Engineer: The target is the YjcQ protein from Bacillales, with this sequence: MISNVKKYIDQDDRYTALIKKVHKNPYIEAKDLLENISENDLTFYENAINQLTNEFIFVELTSQAGSTVESRVPKKIFIINPEVSDELDKIFS

The starting minibinder is: SEEEKRAVVERFRRALEELRRELGLEGEAARARLRAQAEYVLSVGEDYTAEEMAGVMDSFVDWLRRRLERLAREAAQ

Predicted structure:
């Protein structure tokens, strides 16, 4: 299946929220994606990000966004798979 | 710099074309799909430095290779 995105949207509203957030905020950093998540939900969202990446719904990218020597670690960022993006436009329309 | 960004974009477009040829993806539909994917990545990354753009584009090419290889394995089953 080229996309299982509807399965996750139908499964849990937290998947829907996560997918919408990346869809509306391309290149969002992993830390910002998890911002303001309660401790009780943190494990769910971390696992959900990994699952959606493994399903090729999320694209995990890196950038060389270092500002100092100590902070030269590339940041992890996300976009929606371009092939899934059109499907999401229809689902959320 | 603009010159550095143009070089990164040219490298990215070349890498996508090489990937297309390596995987034997022929025809206008395949070319149009790759063009659309390139434009999507290029438009969202316009505010980045050349170094950031290079990282994003290199990682996207790696991701696309993994995606296409997985689709080929699934079609062979």

Analyst: All the structures and binding effects here come from computation, and none from measurement.

Engineer: The first step is V56I, in the binder's third helix. What happens?

Analyst: V56 shares a backbone hydrogen bond with target T62. Predicted binding is about the same with isoleucine, so the starting design remains the reference, the one each mutation is made on and compared with. I56 keeps that bond and also meets target Y27, S63 and I77, to no evident benefit.

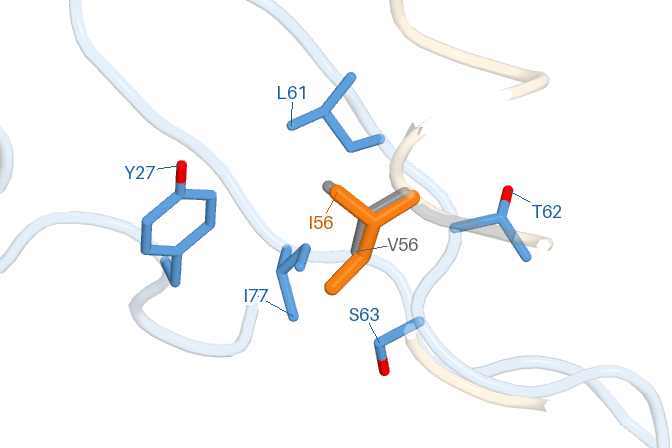
Binder mutation V56I, with the old side chain gray, the new one orange, and target Y27, T62, S63 and I77 blue. Throughout, dashed lines are the polar contacts of just the one model drawn; the text counts only contacts that most of the models share.

Engineer: What about E51D, in the same helix?

Analyst: E51 rests against target Q64. The prediction comes out level, and the mutation is dropped. The shorter aspartate only grazes Q64, which suggests that this contact contributes little.

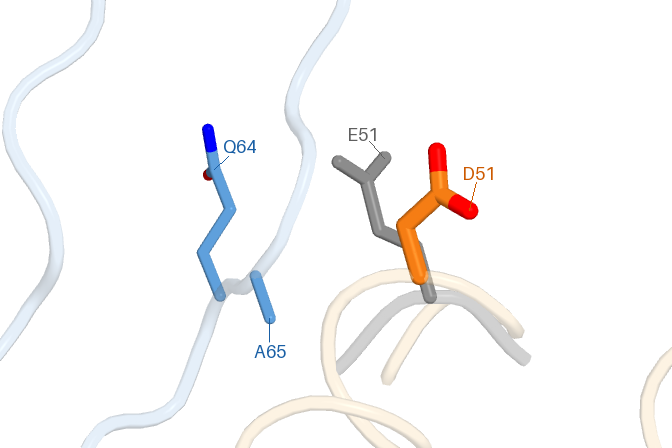
Binder mutation E51D beside target Q64 and A65.

Engineer: And Y40L together with R70H?

Analyst: Y40, in the binder's second helix, lies against target I79 and P82. R70, in the third, touches target F56 and hydrogen-bonds to the backbone of target N54. The pair makes no real difference to predicted binding, so the reference stays. L40 retains P82 and makes a backbone hydrogen bond to target Y27, while H70 retains only F56.

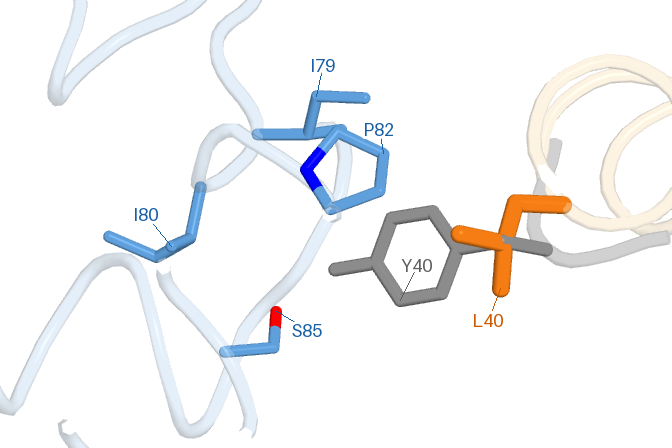
Binder mutation Y40L near target I79, P82 and S85.

Engineer: Suppose those positions take Y40D and R70K instead.

Analyst: The same tyrosine and arginine contacts are at stake, and the prediction is again a tie, with neither mutation kept. D40 has the same partners as the leucine, and K70 stays on target F56. Position 40 appears to accept very different chemistries.

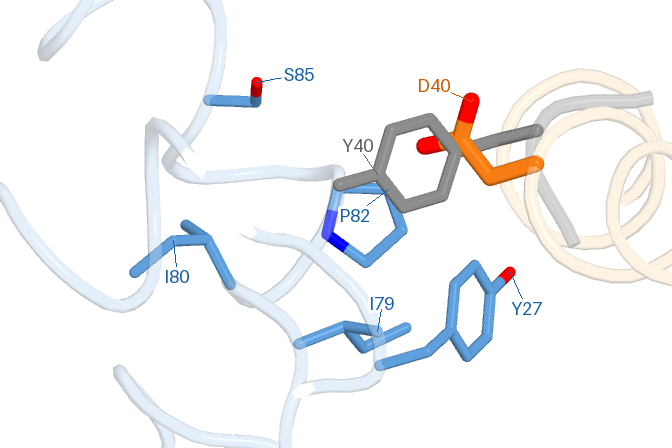
Binder mutation Y40D with target Y27, I79 and P82.

Engineer: How does Y40H do by itself?

Analyst: Replacing the ring that meets target I79 and P82 leaves predicted binding much as it was, so tyrosine stays. H40 keeps P82 and lets go of I79, a contact that seems dispensable from this position.

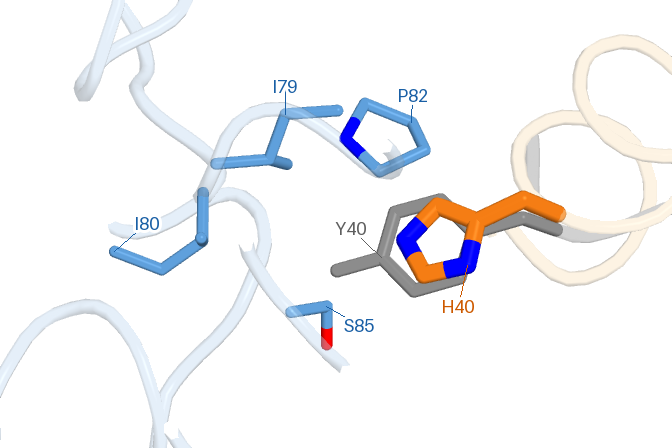
Binder mutation Y40H alongside target I79, P82 and S85.

Engineer: What does R66Q do, in the third helix?

Analyst: R66 only brushes target F56. The mutation is predicted to weaken binding and is discarded. Q66 has no lasting contact with the target, and the backbone bond between binder V56 and target T62 disappears. The arginine may help indirectly, through its charge or by supporting the helix, but its own contacts don't explain the result.

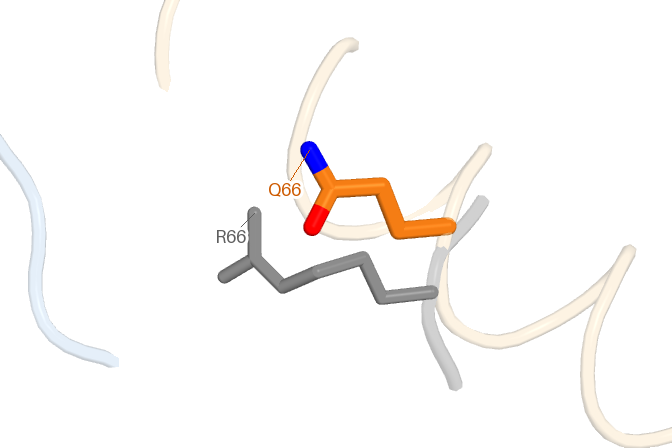
Binder mutation R66Q, with no target residue near enough to be drawn.

Engineer: Next, F60I with W63I?

Analyst: Both sit in the third helix, F60 against target L61 and P82, and W63 against target F56, V59 and N81. This variant comes out far behind in the prediction, and both rings stay. The binder can't be placed reliably, so there are no new contacts to describe. Isoleucine probably can't cover this largely nonpolar surface as the aromatics do, though the two effects can't be separated.

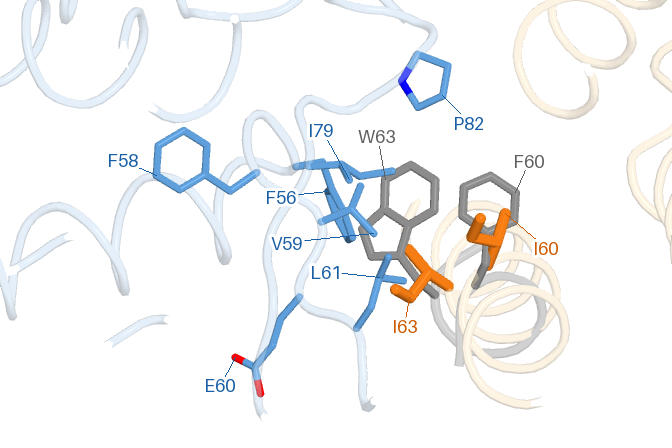
Binder mutations W63I and F60I with target F56, V59, L61 and P82.

Engineer: How about Q37W plus G45F?

Analyst: Q37, in the second helix, touches target P82 and hydrogen-bonds to target E83. G45 is in a binder loop, with no regular target partner. Together the mutations are predicted to weaken binding, and neither is kept. The binding geometry is uncertain. Tryptophan could be too bulky, or the loop could need glycine's flexibility.

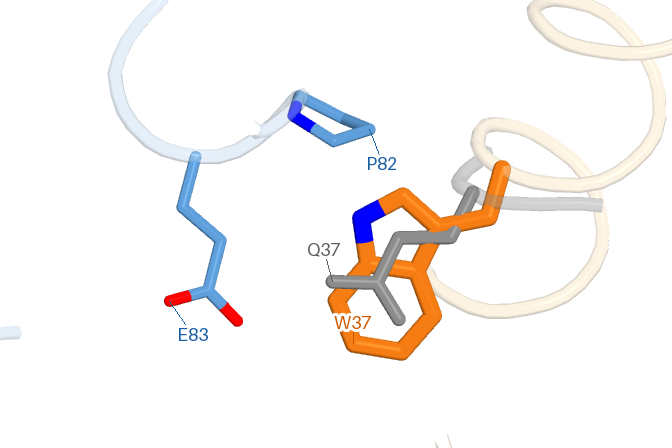
Binder mutation Q37W next to target P82 and E83.

Engineer: And R70Y alone?

Analyst: R70 contacts target F56 and the backbone of target N54. Predicted binding hardly moves, so the reference stands. Like histidine and lysine, tyrosine keeps F56 without the N54 hydrogen bond, implying that this bond matters little.

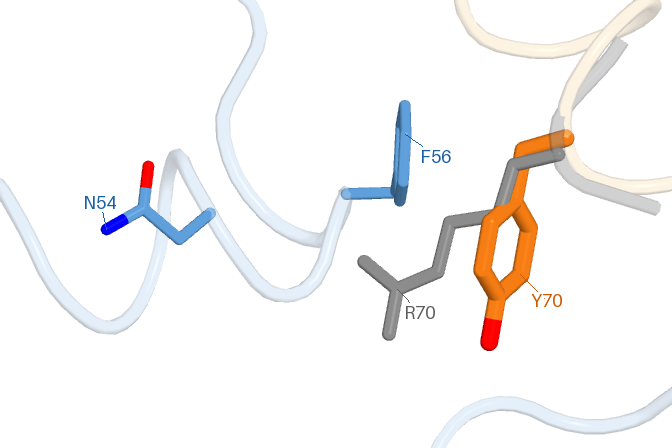
Binder mutation R70Y with target N54 and F56.

Engineer: What about R67Y, one helical turn earlier?

Analyst: R67 leans on target F56 and forms a salt bridge with target E83. Tyrosine comes out ahead in the prediction, making this the new reference. Y67 lies against target F56, N81 and E83 and hydrogen-bonds to E83. Its ring plausibly offers a broader, more rigid surface while still providing a polar partner. Binder R33 also gains a salt bridge to E83, but that appears in some variants without any predicted gain too.

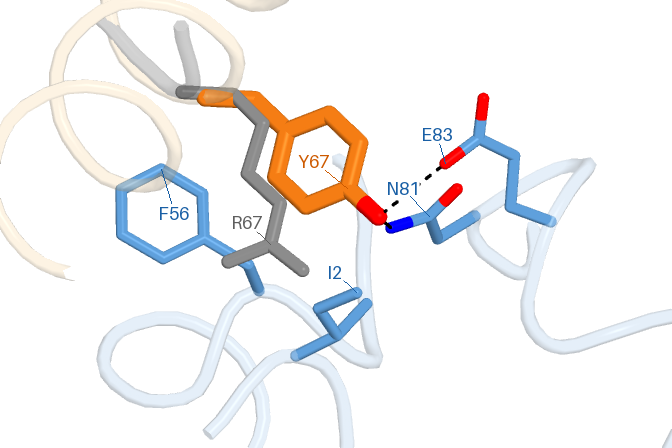
Binder mutation R67Y among target F56, N81 and E83.

Engineer: With Y67 in place, what comes of V44W and W63I?

Analyst: V44, in the second helix, touches target Y27, and W63 covers target F56, V59 and N81. The pair is predicted to weaken binding greatly and is rejected. No dependable arrangement of the complex emerges. Both steps containing W63I fare very badly, which points to that tryptophan, although neither isolates it.

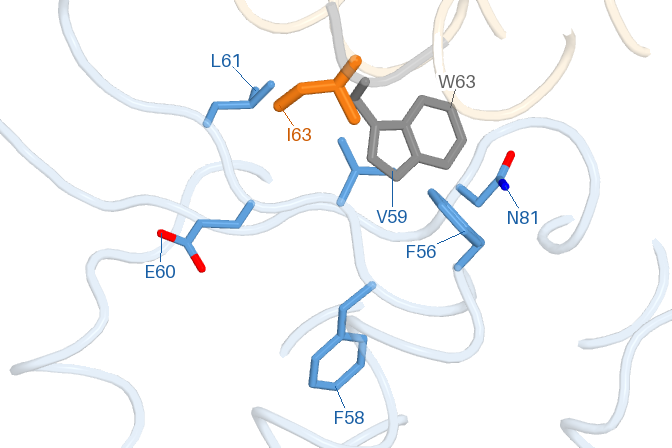
Binder mutation W63I facing target F56, V59 and N81.

Engineer: What does T49D do?

Analyst: T49 is a binder loop residue with no persistent target contact. The prediction is essentially unchanged, and threonine stays. Aspartate finds no stable partner either, so its charge presumably goes unused.

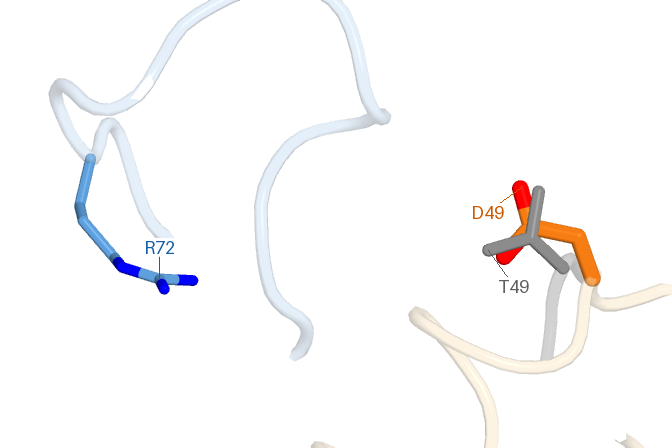
Binder mutation T49D with target R72.

Engineer: And Y40W combined with F60V?

Analyst: Y40 meets target I79 and P82, while F60 meets target L61 and P82. The combination falls behind in the prediction and is set aside. W40 keeps only P82, V60 keeps only L61, and binder V56 loses its backbone bond to target T62. Given the earlier tolerance at position 40, shrinking F60 is the likelier cause, but a bulky tryptophan could also contribute.

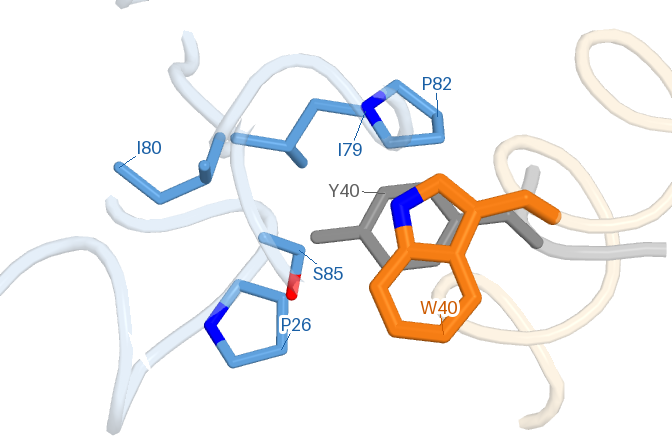
Binder mutation Y40W near target P26, I79 and P82.

Engineer: How does E52D fare, early in the third helix?

Analyst: In the current reference, E52 forms a salt bridge with target K75. The two designs are about even in the prediction, so glutamate remains. D52 pairs with target R72 instead, touches target A65 and hydrogen-bonds to its backbone. It looks like an exchange of comparable polar interactions.

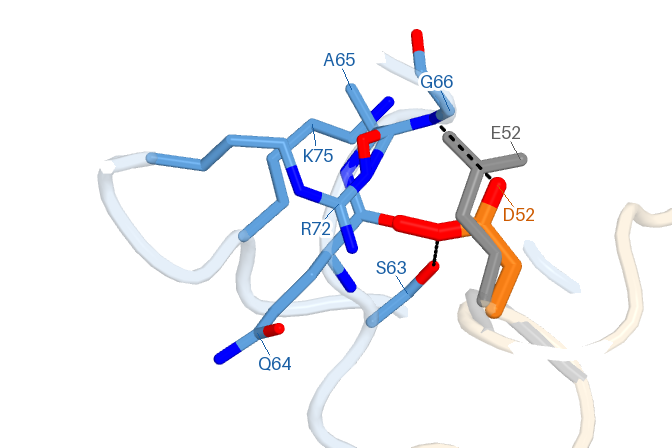
Binder mutation E52D with target A65, R72 and K75.

Engineer: What about Q37I?

Analyst: Q37 sits against target P82 and hydrogen-bonds to target E83. Isoleucine is predicted to strengthen binding and joins the reference. I37 gives up the hydrogen bond and nestles against both residues. A compact nonpolar side chain may suit the proline ring and the glutamate's carbon chain better than a polar one competing with water. The gain comes although binder V56 loses its bond to target T62, and binder Y67 its contact with target N81.

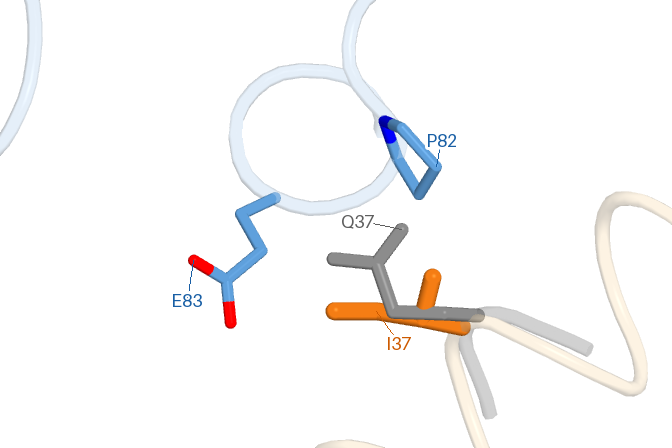
Binder mutation Q37I beside target P82 and E83.

Engineer: Then G55R with V56I, both in the third helix?

Analyst: G55 scarcely reaches target T62, and V56 now rests on target S63. The prediction puts the pair ahead, and both carry forward. R55 lies along target S63 and Q64, while I56 touches target Y27, S63 and I77. V56I alone was neutral on the starting design, so the gain may come from arginine or from the combination. Replacing glycine adds contact surface and could also steady the helix.

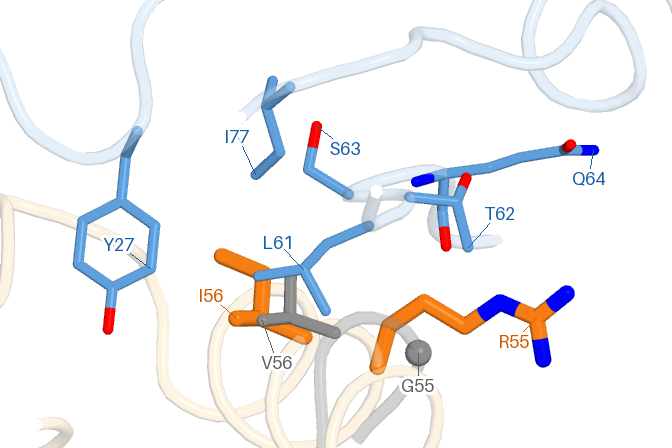
Binder mutations V56I and G55R with target Y27, S63, Q64 and I77.

Engineer: What happens with Y67S?

Analyst: Y67 contacts target F56 and E83, with a hydrogen bond to the latter. Serine comes out far behind in the prediction, so tyrosine stays. S67 still touches F56 but loses E83. Binder I37 also loses E83, and binder R66 loses F56. A hydroxyl alone is apparently insufficient without the ring's reach and bulk.

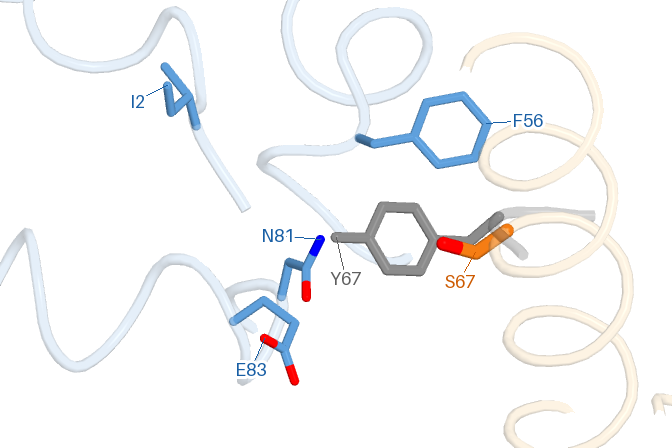
Binder mutation Y67S near target F56, N81 and E83.

Engineer: And Y48F, in the loop?

Analyst: Binder Y48 lies against target Y27. Removing its hydroxyl is predicted to strengthen binding, and F48 enters the reference. It touches the same Y27, so the contacts don't reveal why. Possibly the hydroxyl was partly buried without a good partner.

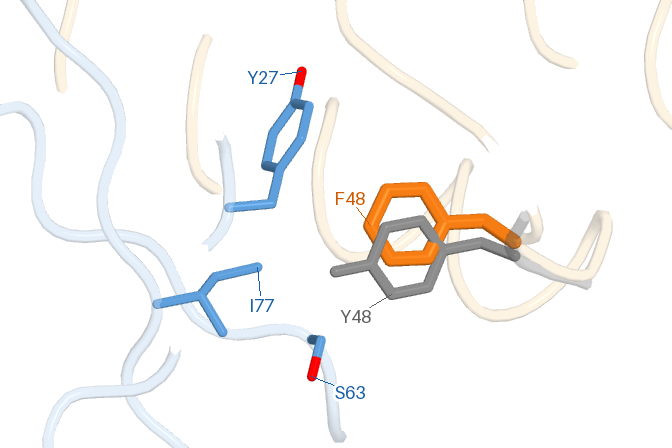
Binder mutation Y48F with target Y27, S63 and I77.

Engineer: What does R33V do, in the second helix?

Analyst: R33 runs alongside target E83 and forms a salt bridge with it. Valine comes out behind in the prediction, and arginine is retained. V33 hardly reaches E83 and can't pair with its charge, which probably accounts for the loss. Elsewhere, binder F60 slips off target P82, while binder Y67 gains contact and a hydrogen bond with target N81.

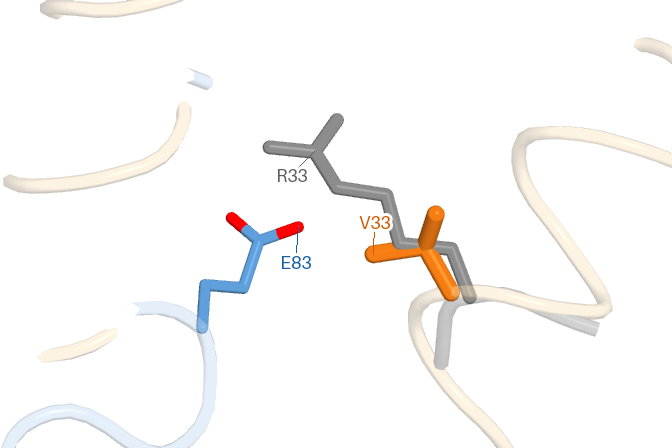
Binder mutation R33V opposite target E83.

Engineer: Which design is best overall?

Analyst: The one carrying Q37I, Y48F, G55R, V56I and R67Y. It comes out far ahead of the start in the prediction, with a confidently modelled interface. Its sequence is: SEEEKRAVVERFRRALEELRRELGLEGEAARARLRAIAEYVLSVGEDFTAEEMARIMDSFVDWLRRYLERLAREAAQ

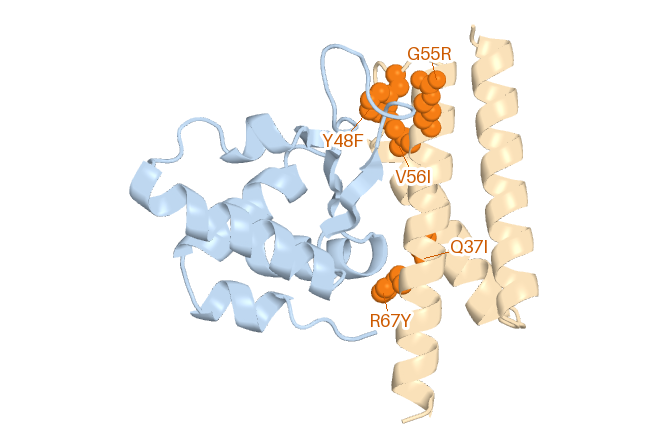
The whole final complex, with the target pale blue, the binder pale orange and the side chains that differ from the start as orange spheres.

Engineer: So what does this target want from a binder?

Analyst: The predictions favor an aromatic face on the binder's third helix. F60 covers target V59, L61, I79 and P82, W63 covers target F56, V59 and N81, and Y67 spans target F56 and E83. The evidence is most direct for Y67, since the other two change only in paired mutations.

Around target P82 and E83, they favor a compact nonpolar residue at binder position 37, with binder R33 and Y67 supplying polar partners for the glutamate. Around target Y27, the favored design has the nonpolar binder residues V44, F48 and I56, the last adopted together with R55, which extends over target S63, Q64 and A65.

Binder positions 40, 49, 51, 52 and 70 look more forgiving, and their neutral mutations show that a changed contact need not change predicted binding. The predictions argue against shrinking the aromatics at binder positions 60, 63 and 67, against trading R33 or R66 for shorter, uncharged residues, and against putting bulky rings at 37 and 45 together.